Substitutions in a minibinder against non-structural maintenance of chromosomes element 1 homolog

The target is non-structural maintenance of chromosomes element 1 homolog from Psyllidae, possibly a single domain of it, with the sequence: MDWTNNHRFFMQYIISHRLIDKTKLEKVHEKIFGENQDLQRTLDSIDTKIPKLGLRFVQKNCESDGSVYYILIPLWYQDSVVSLNAYSEPQLNMFKSIVHKIIEEGEISVAECLHLGGEKLSLKEANDTLVGFIEANYFLRIDDHIRLSILGIHELEPYFKKYFSELLKQCNLCKSGVFYGTSCECGQYYHGYCLQRYRTAGGSDTCPSCS

The starting design is a 77-residue minibinder with the sequence: MSIDELIEKAIDRLDVFLKTFEQIIKQAKKNGLSPEEIQKLLQKLFEKYREQNIRMKYKKRYDEYLDDDDDDDDRRR

This is the structural model for those sequences.
């Protein structure tokens, strides 16, 4: 019922990383608690305490390969950029502009990101700012393009729903947002991992809505 | 720093964090802040706590302790 010192150490690890793949979390839990302890029981205990701190620790799939991650994200009341208060106003405006382009187009080139720093950030300052966003796990860089990371997708979800609701795409199978999935000519969107589960459970290779 | 000292410091830091949050929630309610205002304040404090952990390299230190058992075969080769 009350947290042990093992819970406290485990929680400090979670706070420090925020984004942890499932295999890694299982290994860390085993090292802290021992082989005879159930991870889910520990996660349930954490879930009873951290919402009052304004936090939740949730399991999500990576859209690119379906791998399972656990993420520590804040509970939001419609102002999803509060966690970015450490940034200057020009940096925050650059962040919002990048997010807007990604929602519209899926990704954005590094060169265009730097131009979104505007007149108030030099190119060097804009580059340092972008590197900082990537190091904070809001974005991923793939070659010369920037995408949302799994942490960025889920931490900023209330912001997306508040300001970009008409542009958001929803997976027809799980009903969660999809940024990097597959579309059908019928207009439906799917996470790749949701389609794979559907097919493994006996579904056809065709679009579930069209079948 | 020894592994026992790292673990002890991690526990102490979390206890201070939890106590500070309880005190702030109590004071905020006394001052009449709404649940939304309290939530926003807690998010700011959480981010400052995380920034401090990163600045003091606690993430790296935890990784060195918690990852080494899984990687020992490679390091011993």
């Amino acid at each position: 019922m009350d947290w042990t010192n093992n819970h406290r150490f485990f929680m400090q690890y979670i706070i420090s990383h925020r984004l942890i793949d499932k295999t890694k979390l299982e290994k860390v839990h085993e090292k802290i608690f021992g082989e005879n302890q159930d991870l889910q029981r520990t996660l349930d205990s954490i879930d009873t305490k951290i919402p009052k701190l304004g936090l939740r620790f949730v399991q999500k799939n990576c859209e690119s390969d379906g791998s399972v991650y656990y993420i520590l994200i804040p509970l939001w009341y419609q102002d999803s950029v509060v966690s970015l208060n450490a940034y200057s106003e020009p940096q925050l405006n650059m962040f919002k502009s990048i997010v807007h382009k990604i929602i519209e187009e899926g990704e954005i080139s590094v060169a265009e990101c730097l131009h979104l720093g505007g007149e108030k950030l030099s190119l060097k300052e804009a580059n340092d700012t972008l590197v900082g966003f990537i190091e904070a796990n809001y974005f991923l860089r793939i070659d010369d393009h920037i995408r949302l990371s799994i942490l960025g997708i889920h931490e900023l979800e209330p912001y997306f729903k508040k300001y970009f609701s008409e542009l958001l795409k929803q997976c027809n199978l799980c009903k969660s947002g999809v940024f990097y999935g597959t579309s059908c000519e019928c207009g439906q969107y799917y996470h790749g991992y949701c389609l794979q589960r559907y097919r493994t459970a006996g579904g056809s290779d065709t679009c579930p809505s069209c079948s | 720093m020894s592994i026992d000292e790292l673990i002890e410091k991690a526990i102490d830091r979390l206890d201070v964090f939890l106590k500070t949050f309880e005190q702030i929630i109590k004071q905020a309610k006394k001052n009449g802040l709404s649940p939304e205002e309290i939530q926003k304040l807690l998010q700011k404090l959480f981010e400052k706590y995380r920034e401090q952990n990163i600045r003091m390299k606690y993430k790296k230190r935890y990784d060195e302790y918690l990852d080494d058992d899984d990687d020992d075969d490679d390091r011993r080769r």

Every effect reported here rests on the scoring of a predicted interface, so structures and outcomes alike are computed rather than measured.

Trial 1 makes the substitution R50F in helix 2 of the binder, where Arg50 lies against target Arg18, a like charge. Judged against the starting design, R50F confers diminished predicted binding. The variant cannot be placed reliably on the target, so no contacts explain the loss. Removing the apparent repulsion is evidently not enough to help this design.

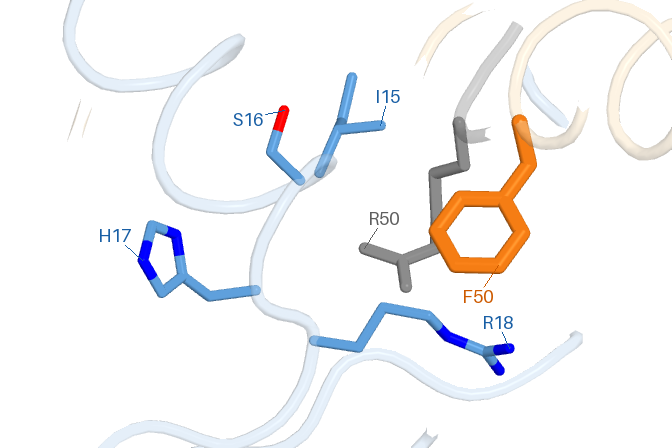
R50F beside target Ile15, Ser16, His17 and Arg18, with the old side chain in gray, the new one in orange and target residues in blue. The close-ups each come from a single predicted structure, whose polar contacts are dashed; the text counts only contacts that most of the models share.

Trial 2 examines L18I in helix 1, where binder Leu18 rests on target Leu53. Modelled binding is diminished by it. Ile18 makes no consistent contact with the target, which suggests that moving the side-chain branch toward the backbone puts Leu53 out of reach.

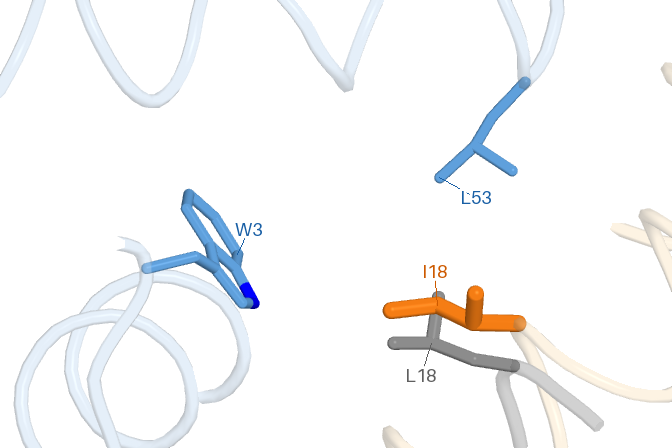
L18I with target Trp3 and Leu53.

Trial 3 tests F21Y at another helix 1 residue that touches target Leu53. The substitution leaves the binder's predicted hold looser than that of the running best. Tyr21 keeps the contact and adds a hydrogen bond to the Leu53 backbone, but binder Leu42 loses touch with that residue. The new bond may not repay the cost of fitting a hydroxyl into a nonpolar patch.

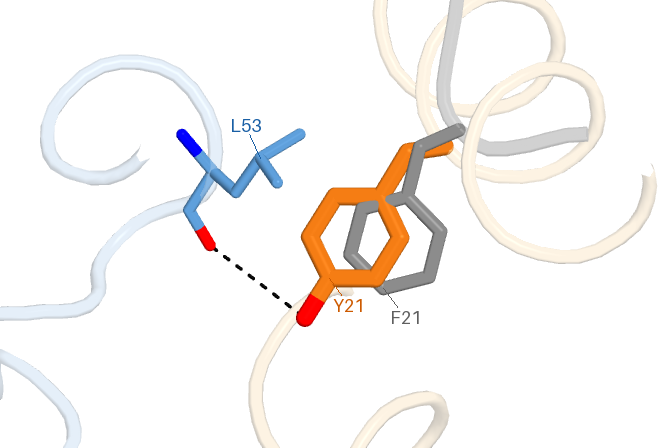
F21Y with target Leu53.

Trial 4 applies R50N to the binder arginine next to target Arg18. The variant and the running best are predicted to bind about the same, and the substitution is not kept. Asn50 only grazes target Ile15 and Arg18, and binder Glu47 is no longer near target Glu155. Relief of charge repulsion may roughly offset the lost packing.

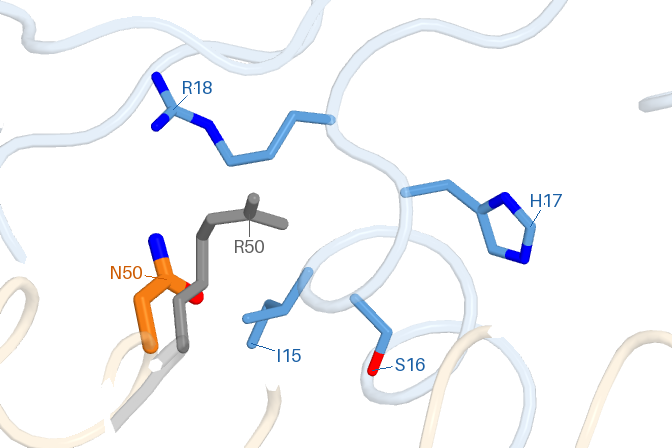
R50N with target Ile15, Ser16, His17 and Arg18.

Trial 5 combines A10T+R50D. Binder Ala10, in helix 1, sits against target Phe9 and Gln12, while Arg50 adjoins target Arg18. For computed binding, the pair is harmful. Aspartate could in principle pair with Arg18, but no dependable binding arrangement emerges, and the loss cannot be assigned to either substitution.

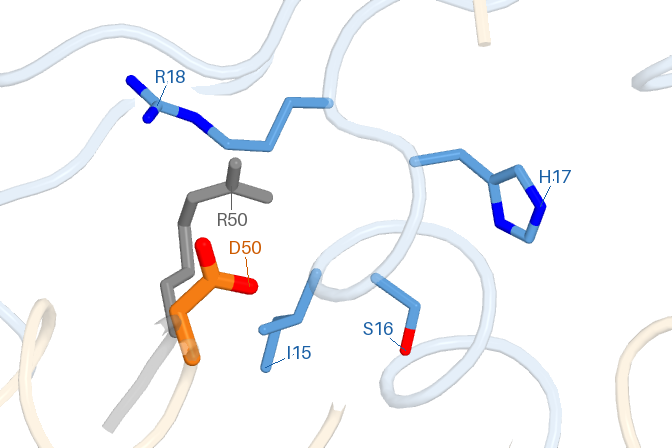
R50D with target Ile15, Ser16, His17 and Arg18.

Trial 6 introduces L42A in helix 2, shortening a leucine that contacts target Leu53. Judged against the running best, still the starting design, L42A confers improved predicted binding and is carried forward. Ala42 only brushes target Leu53 and Trp76, but binder Phe17 now reaches Leu53. Binder Asp15 gains packing against target Arg8, and Asp69 gains a salt bridge to target Lys27. Binder Glu47 moves clear of target Glu155, while Ala10 loses target Gln12. The smaller side chain probably lets the helices settle more favorably.

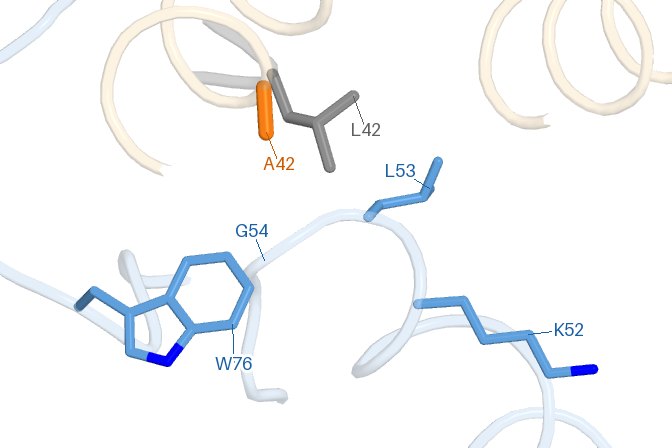
L42A with target Lys52, Leu53, Gly54 and Trp76.

Trial 7 examines F21I, replacing the binder ring that lies on target Leu53. Modelled binding is diminished by it. Ile21 still meets Leu53, and binder Gln43 gains a contact with target Pro74. A short, branched side chain may cover the leucine less fully than a flat ring does.

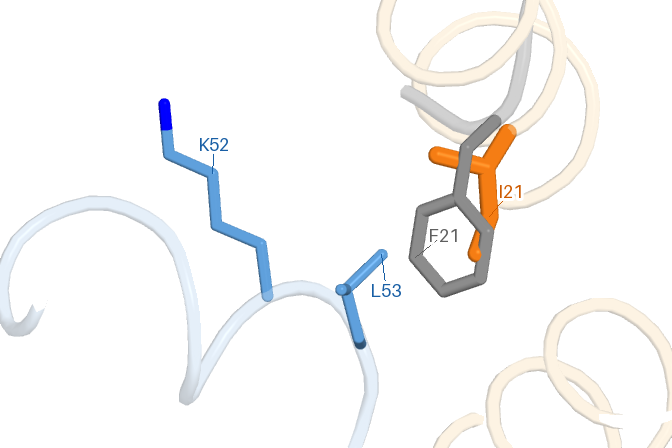
F21I with target Lys52 and Leu53.

Trial 8 tests F21M at the same contact with target Leu53. It leaves the predicted hold looser than that of the running best. Met21 maintains the contact, binder Glu22 gains a salt bridge to target Lys52, and binder Ala10 regains target Gln12. These gains do not explain the decline, though flexible methionine may be a poorer fit than rigid phenylalanine.

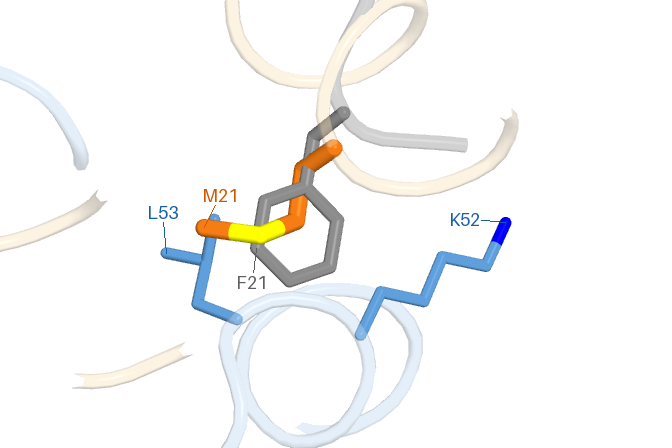
F21M with target Lys52 and Leu53.

Trial 9 combines L14F+F21Y in helix 1, where Leu14 touches target Arg8 and Met11, and Phe21 touches target Leu53. The variant is predicted to bind more weakly than the running best. Phe14 extends to target Ile15, Tyr21 again bonds to the Leu53 backbone, and binder Phe46 reaches Leu53. However, binder Asp15 and Phe17 lose their packing on target Arg8 and Leu53, respectively. Added bulk may displace these neighbors, but the effect of L14F is not isolated.

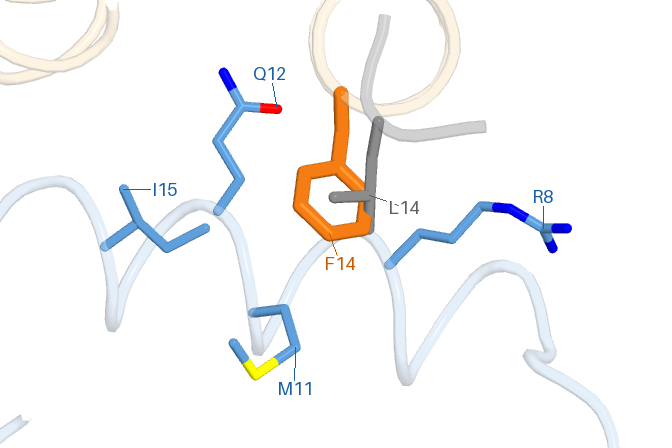
L14F with target Arg8, Met11, Gln12 and Ile15.

Trial 10 makes Y65N in helix 3, where the tyrosine leans on target Phe9 and its backbone hydrogen-bonds to target Lys31. For computed binding, Y65N is harmful. Asn65 makes only marginal contact with Lys31, binder Leu66 loses Phe9, and binder Asp69 loses its salt bridge to target Lys27. The ring probably helps seat this end of the helix.

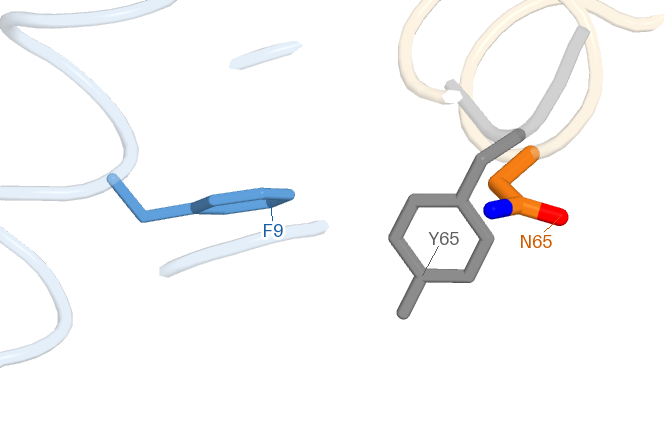
Y65N with target Phe9.

Trial 11 combines L14Y+Q39N. Binder Leu14 contacts target Arg8 and Met11, while Gln39, in helix 2, touches target Trp76 and Gln78 and hydrogen-bonds to the Trp76 backbone. Judged against the running best, the pair confers diminished predicted binding. Tyr14 adds contacts with target Gln12 and Ile15, and the shorter Asn39 retains only the packing on Trp76. Binder Asp15 and Phe17 again lose packing, and binder Tyr62 loses target Tyr13. Crowding at position 14, the missing hydrogen bond or both could be responsible.

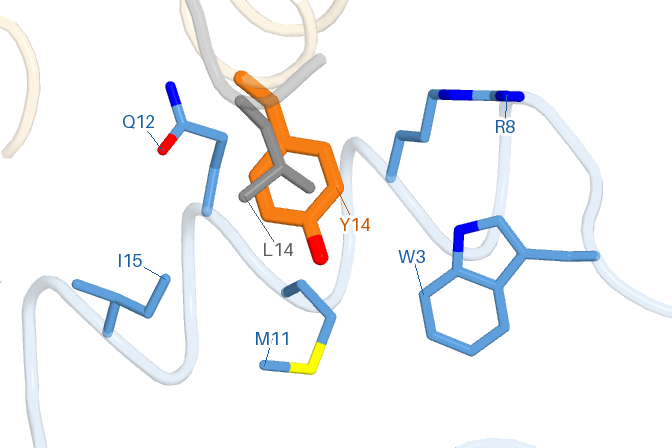
L14Y with target Trp3, Arg8, Met11, Gln12 and Ile15.

Trial 12 examines F46L in helix 2, where the phenylalanine lies among target Ile15, Leu55 and Leu72. Modelled binding is greatly enhanced by it, and F46L joins L42A in the running best. Of those partners Leu46 keeps only Leu55, and the binder shifts on the target. Binder Tyr49 loses its contacts with target Gln12, and Asp15 loses its packing on target Arg8. The contacts do not account for the gain; one possibility is that the larger ring was preventing a better overall placement.

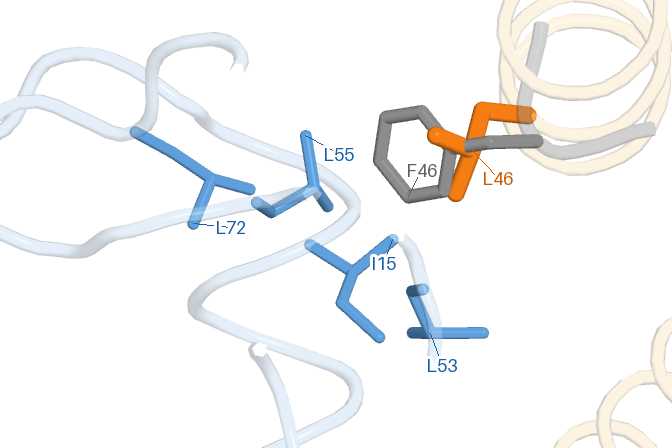
F46L with target Ile15, Leu53, Leu55 and Leu72.

Trial 13 repeats R50F in this new background, where binder Arg50 still adjoins target Arg18 and also hydrogen-bonds to the backbone of target Ile15. R50F leaves the predicted hold tighter than that of the running best and is carried forward. The binder shifts again, and Phe50 nestles against target Ile15, Arg18, Leu55 and Leu72. Binder Tyr49 and Asn53 gain hydrogen bonds to target Gln12, while Tyr65 and Leu66 lose packing on target Lys31 and Ile32, respectively. The new ring occupies the nonpolar patch formerly used by Phe46. The reversal from trial 1 may therefore reflect room opened by F46L, although the two backgrounds also differ by L42A.

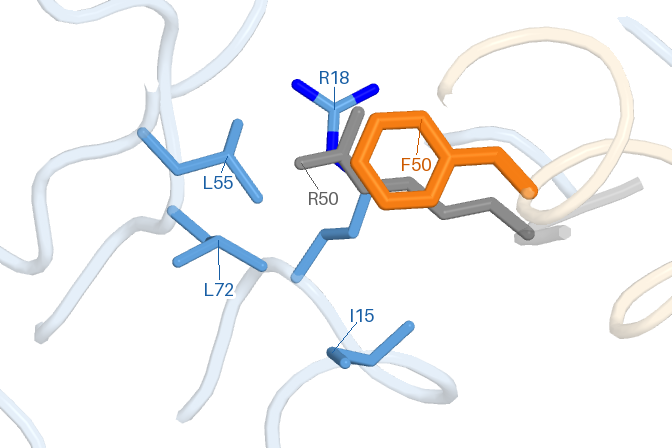
R50F with target Ile15, Arg18, Leu55 and Leu72, the old binder laid onto the new pose.

Trial 14 applies F21E to the helix 1 ring that covers target Leu53. The variant is predicted to bind far more weakly than the running best, and its position on the target is uncertain. Stripping water from a carboxylate to set it against a leucine is costly, which plausibly explains the size of the loss.

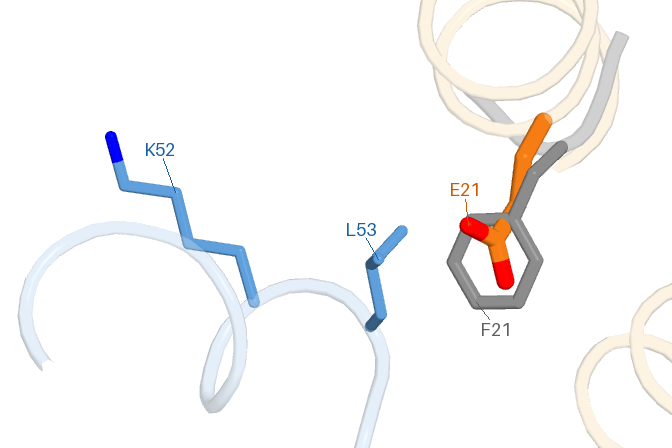
F21E with target Lys52 and Leu53.

Trial 15 combines K59R+D68P. Binder Lys59, in helix 3, touches target His17, and Asp68, in the following loop, skims target Lys31. For computed binding, the pair is beneficial, and both are carried forward. Arg59 lies along target Ser16 and His17 and hydrogen-bonds to their backbones and to that of target Glu135, while Pro68 stays peripheral. Binder Ile54, Asp63 and Leu66 gain contacts with target Glu135, Tyr13 and Ile32, respectively. Arginine's multiple hydrogen-bond donors suit backbone carbonyls, and proline may stiffen the loop, but neither substitution is tested alone.

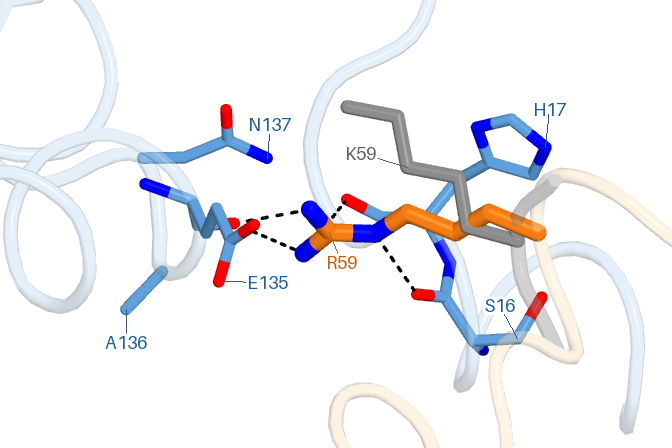
K59R with target Ser16, His17, Glu135, Ala136 and Asn137.

Trial 16 introduces L46N in helix 2, where the leucine now contacts target Leu53 and Leu55. Judged against the running best, L46N confers sharply diminished predicted binding, and no reliable complex is obtained. Asparagine is close to leucine in size, so the likely problem is a polar amide facing nonpolar side chains.

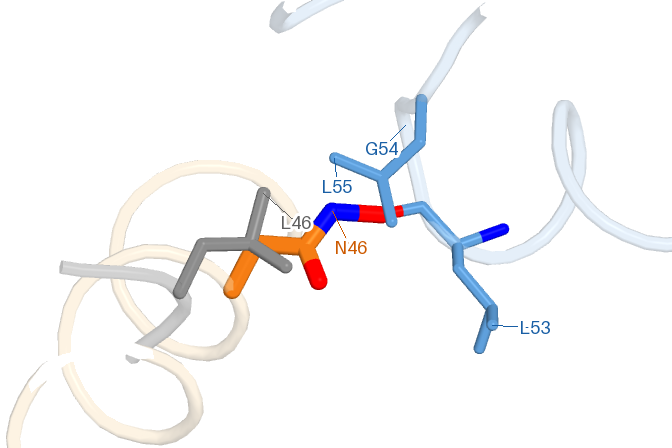
L46N with target Leu53, Gly54 and Leu55.

The best design overall carries L42A+F46L+R50F+K59R+D68P. It is predicted to bind far better than the starting design, with a confidently modelled interface, and has the sequence: MSIDELIEKAIDRLDVFLKTFEQIIKQAKKNGLSPEEIQKLAQKLLEKYFEQNIRMKYRKRYDEYLDPDDDDDDRRR

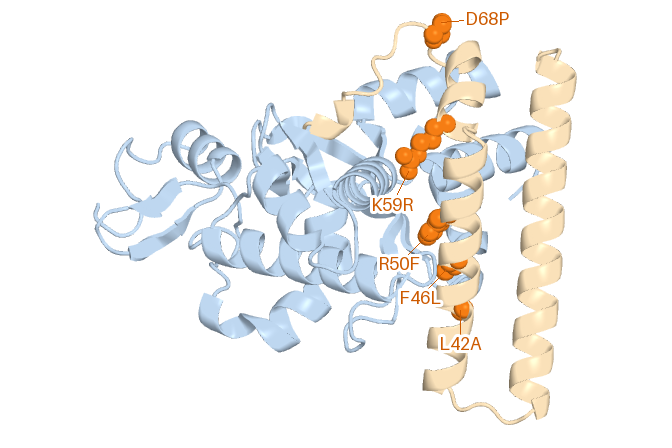
The whole final complex, with the target in pale blue, the binder in pale orange and the side chains that differ from the start as orange spheres.

The predictions favor a binder that covers the target's nonpolar surface at Ile15, Leu53, Leu55 and Leu72 with hydrophobic side chains of matched size. Binder Phe17, Leu18 and Phe21 gather around target Leu53, with leucine preferred to isoleucine at position 18 and phenylalanine preferred to every alternative tried at 21. Helix 2 does best with a small residue at 42, leucine at 46 and phenylalanine at 50, the last helping only in the background where the other two are already trimmed.

Along the target helix bearing Arg8, Phe9 and Gln12, the favored design keeps nonpolar residues at binder positions 7, 10, 11, 14 and 66. Binder Asp15 forms a salt bridge with target Arg8, and Tyr49, Asn53 and Tyr62 hydrogen-bond to target Gln12. Binder Arg59, introduced together with Pro68, engages the target backbone, while Asp63 and Asp70 pair with target Lys24. Tyrosine is preferred to asparagine at binder position 65, although it is not among the final contacts.

The predictions weigh most heavily against a negative charge at binder position 21 and a polar side chain at 46. Aromatic residues at 14 are also suspect, though tested only alongside other substitutions. An added contact or hydrogen bond does not by itself make a design better, and the predictions appear to favor side chains that let the binder fit as a whole.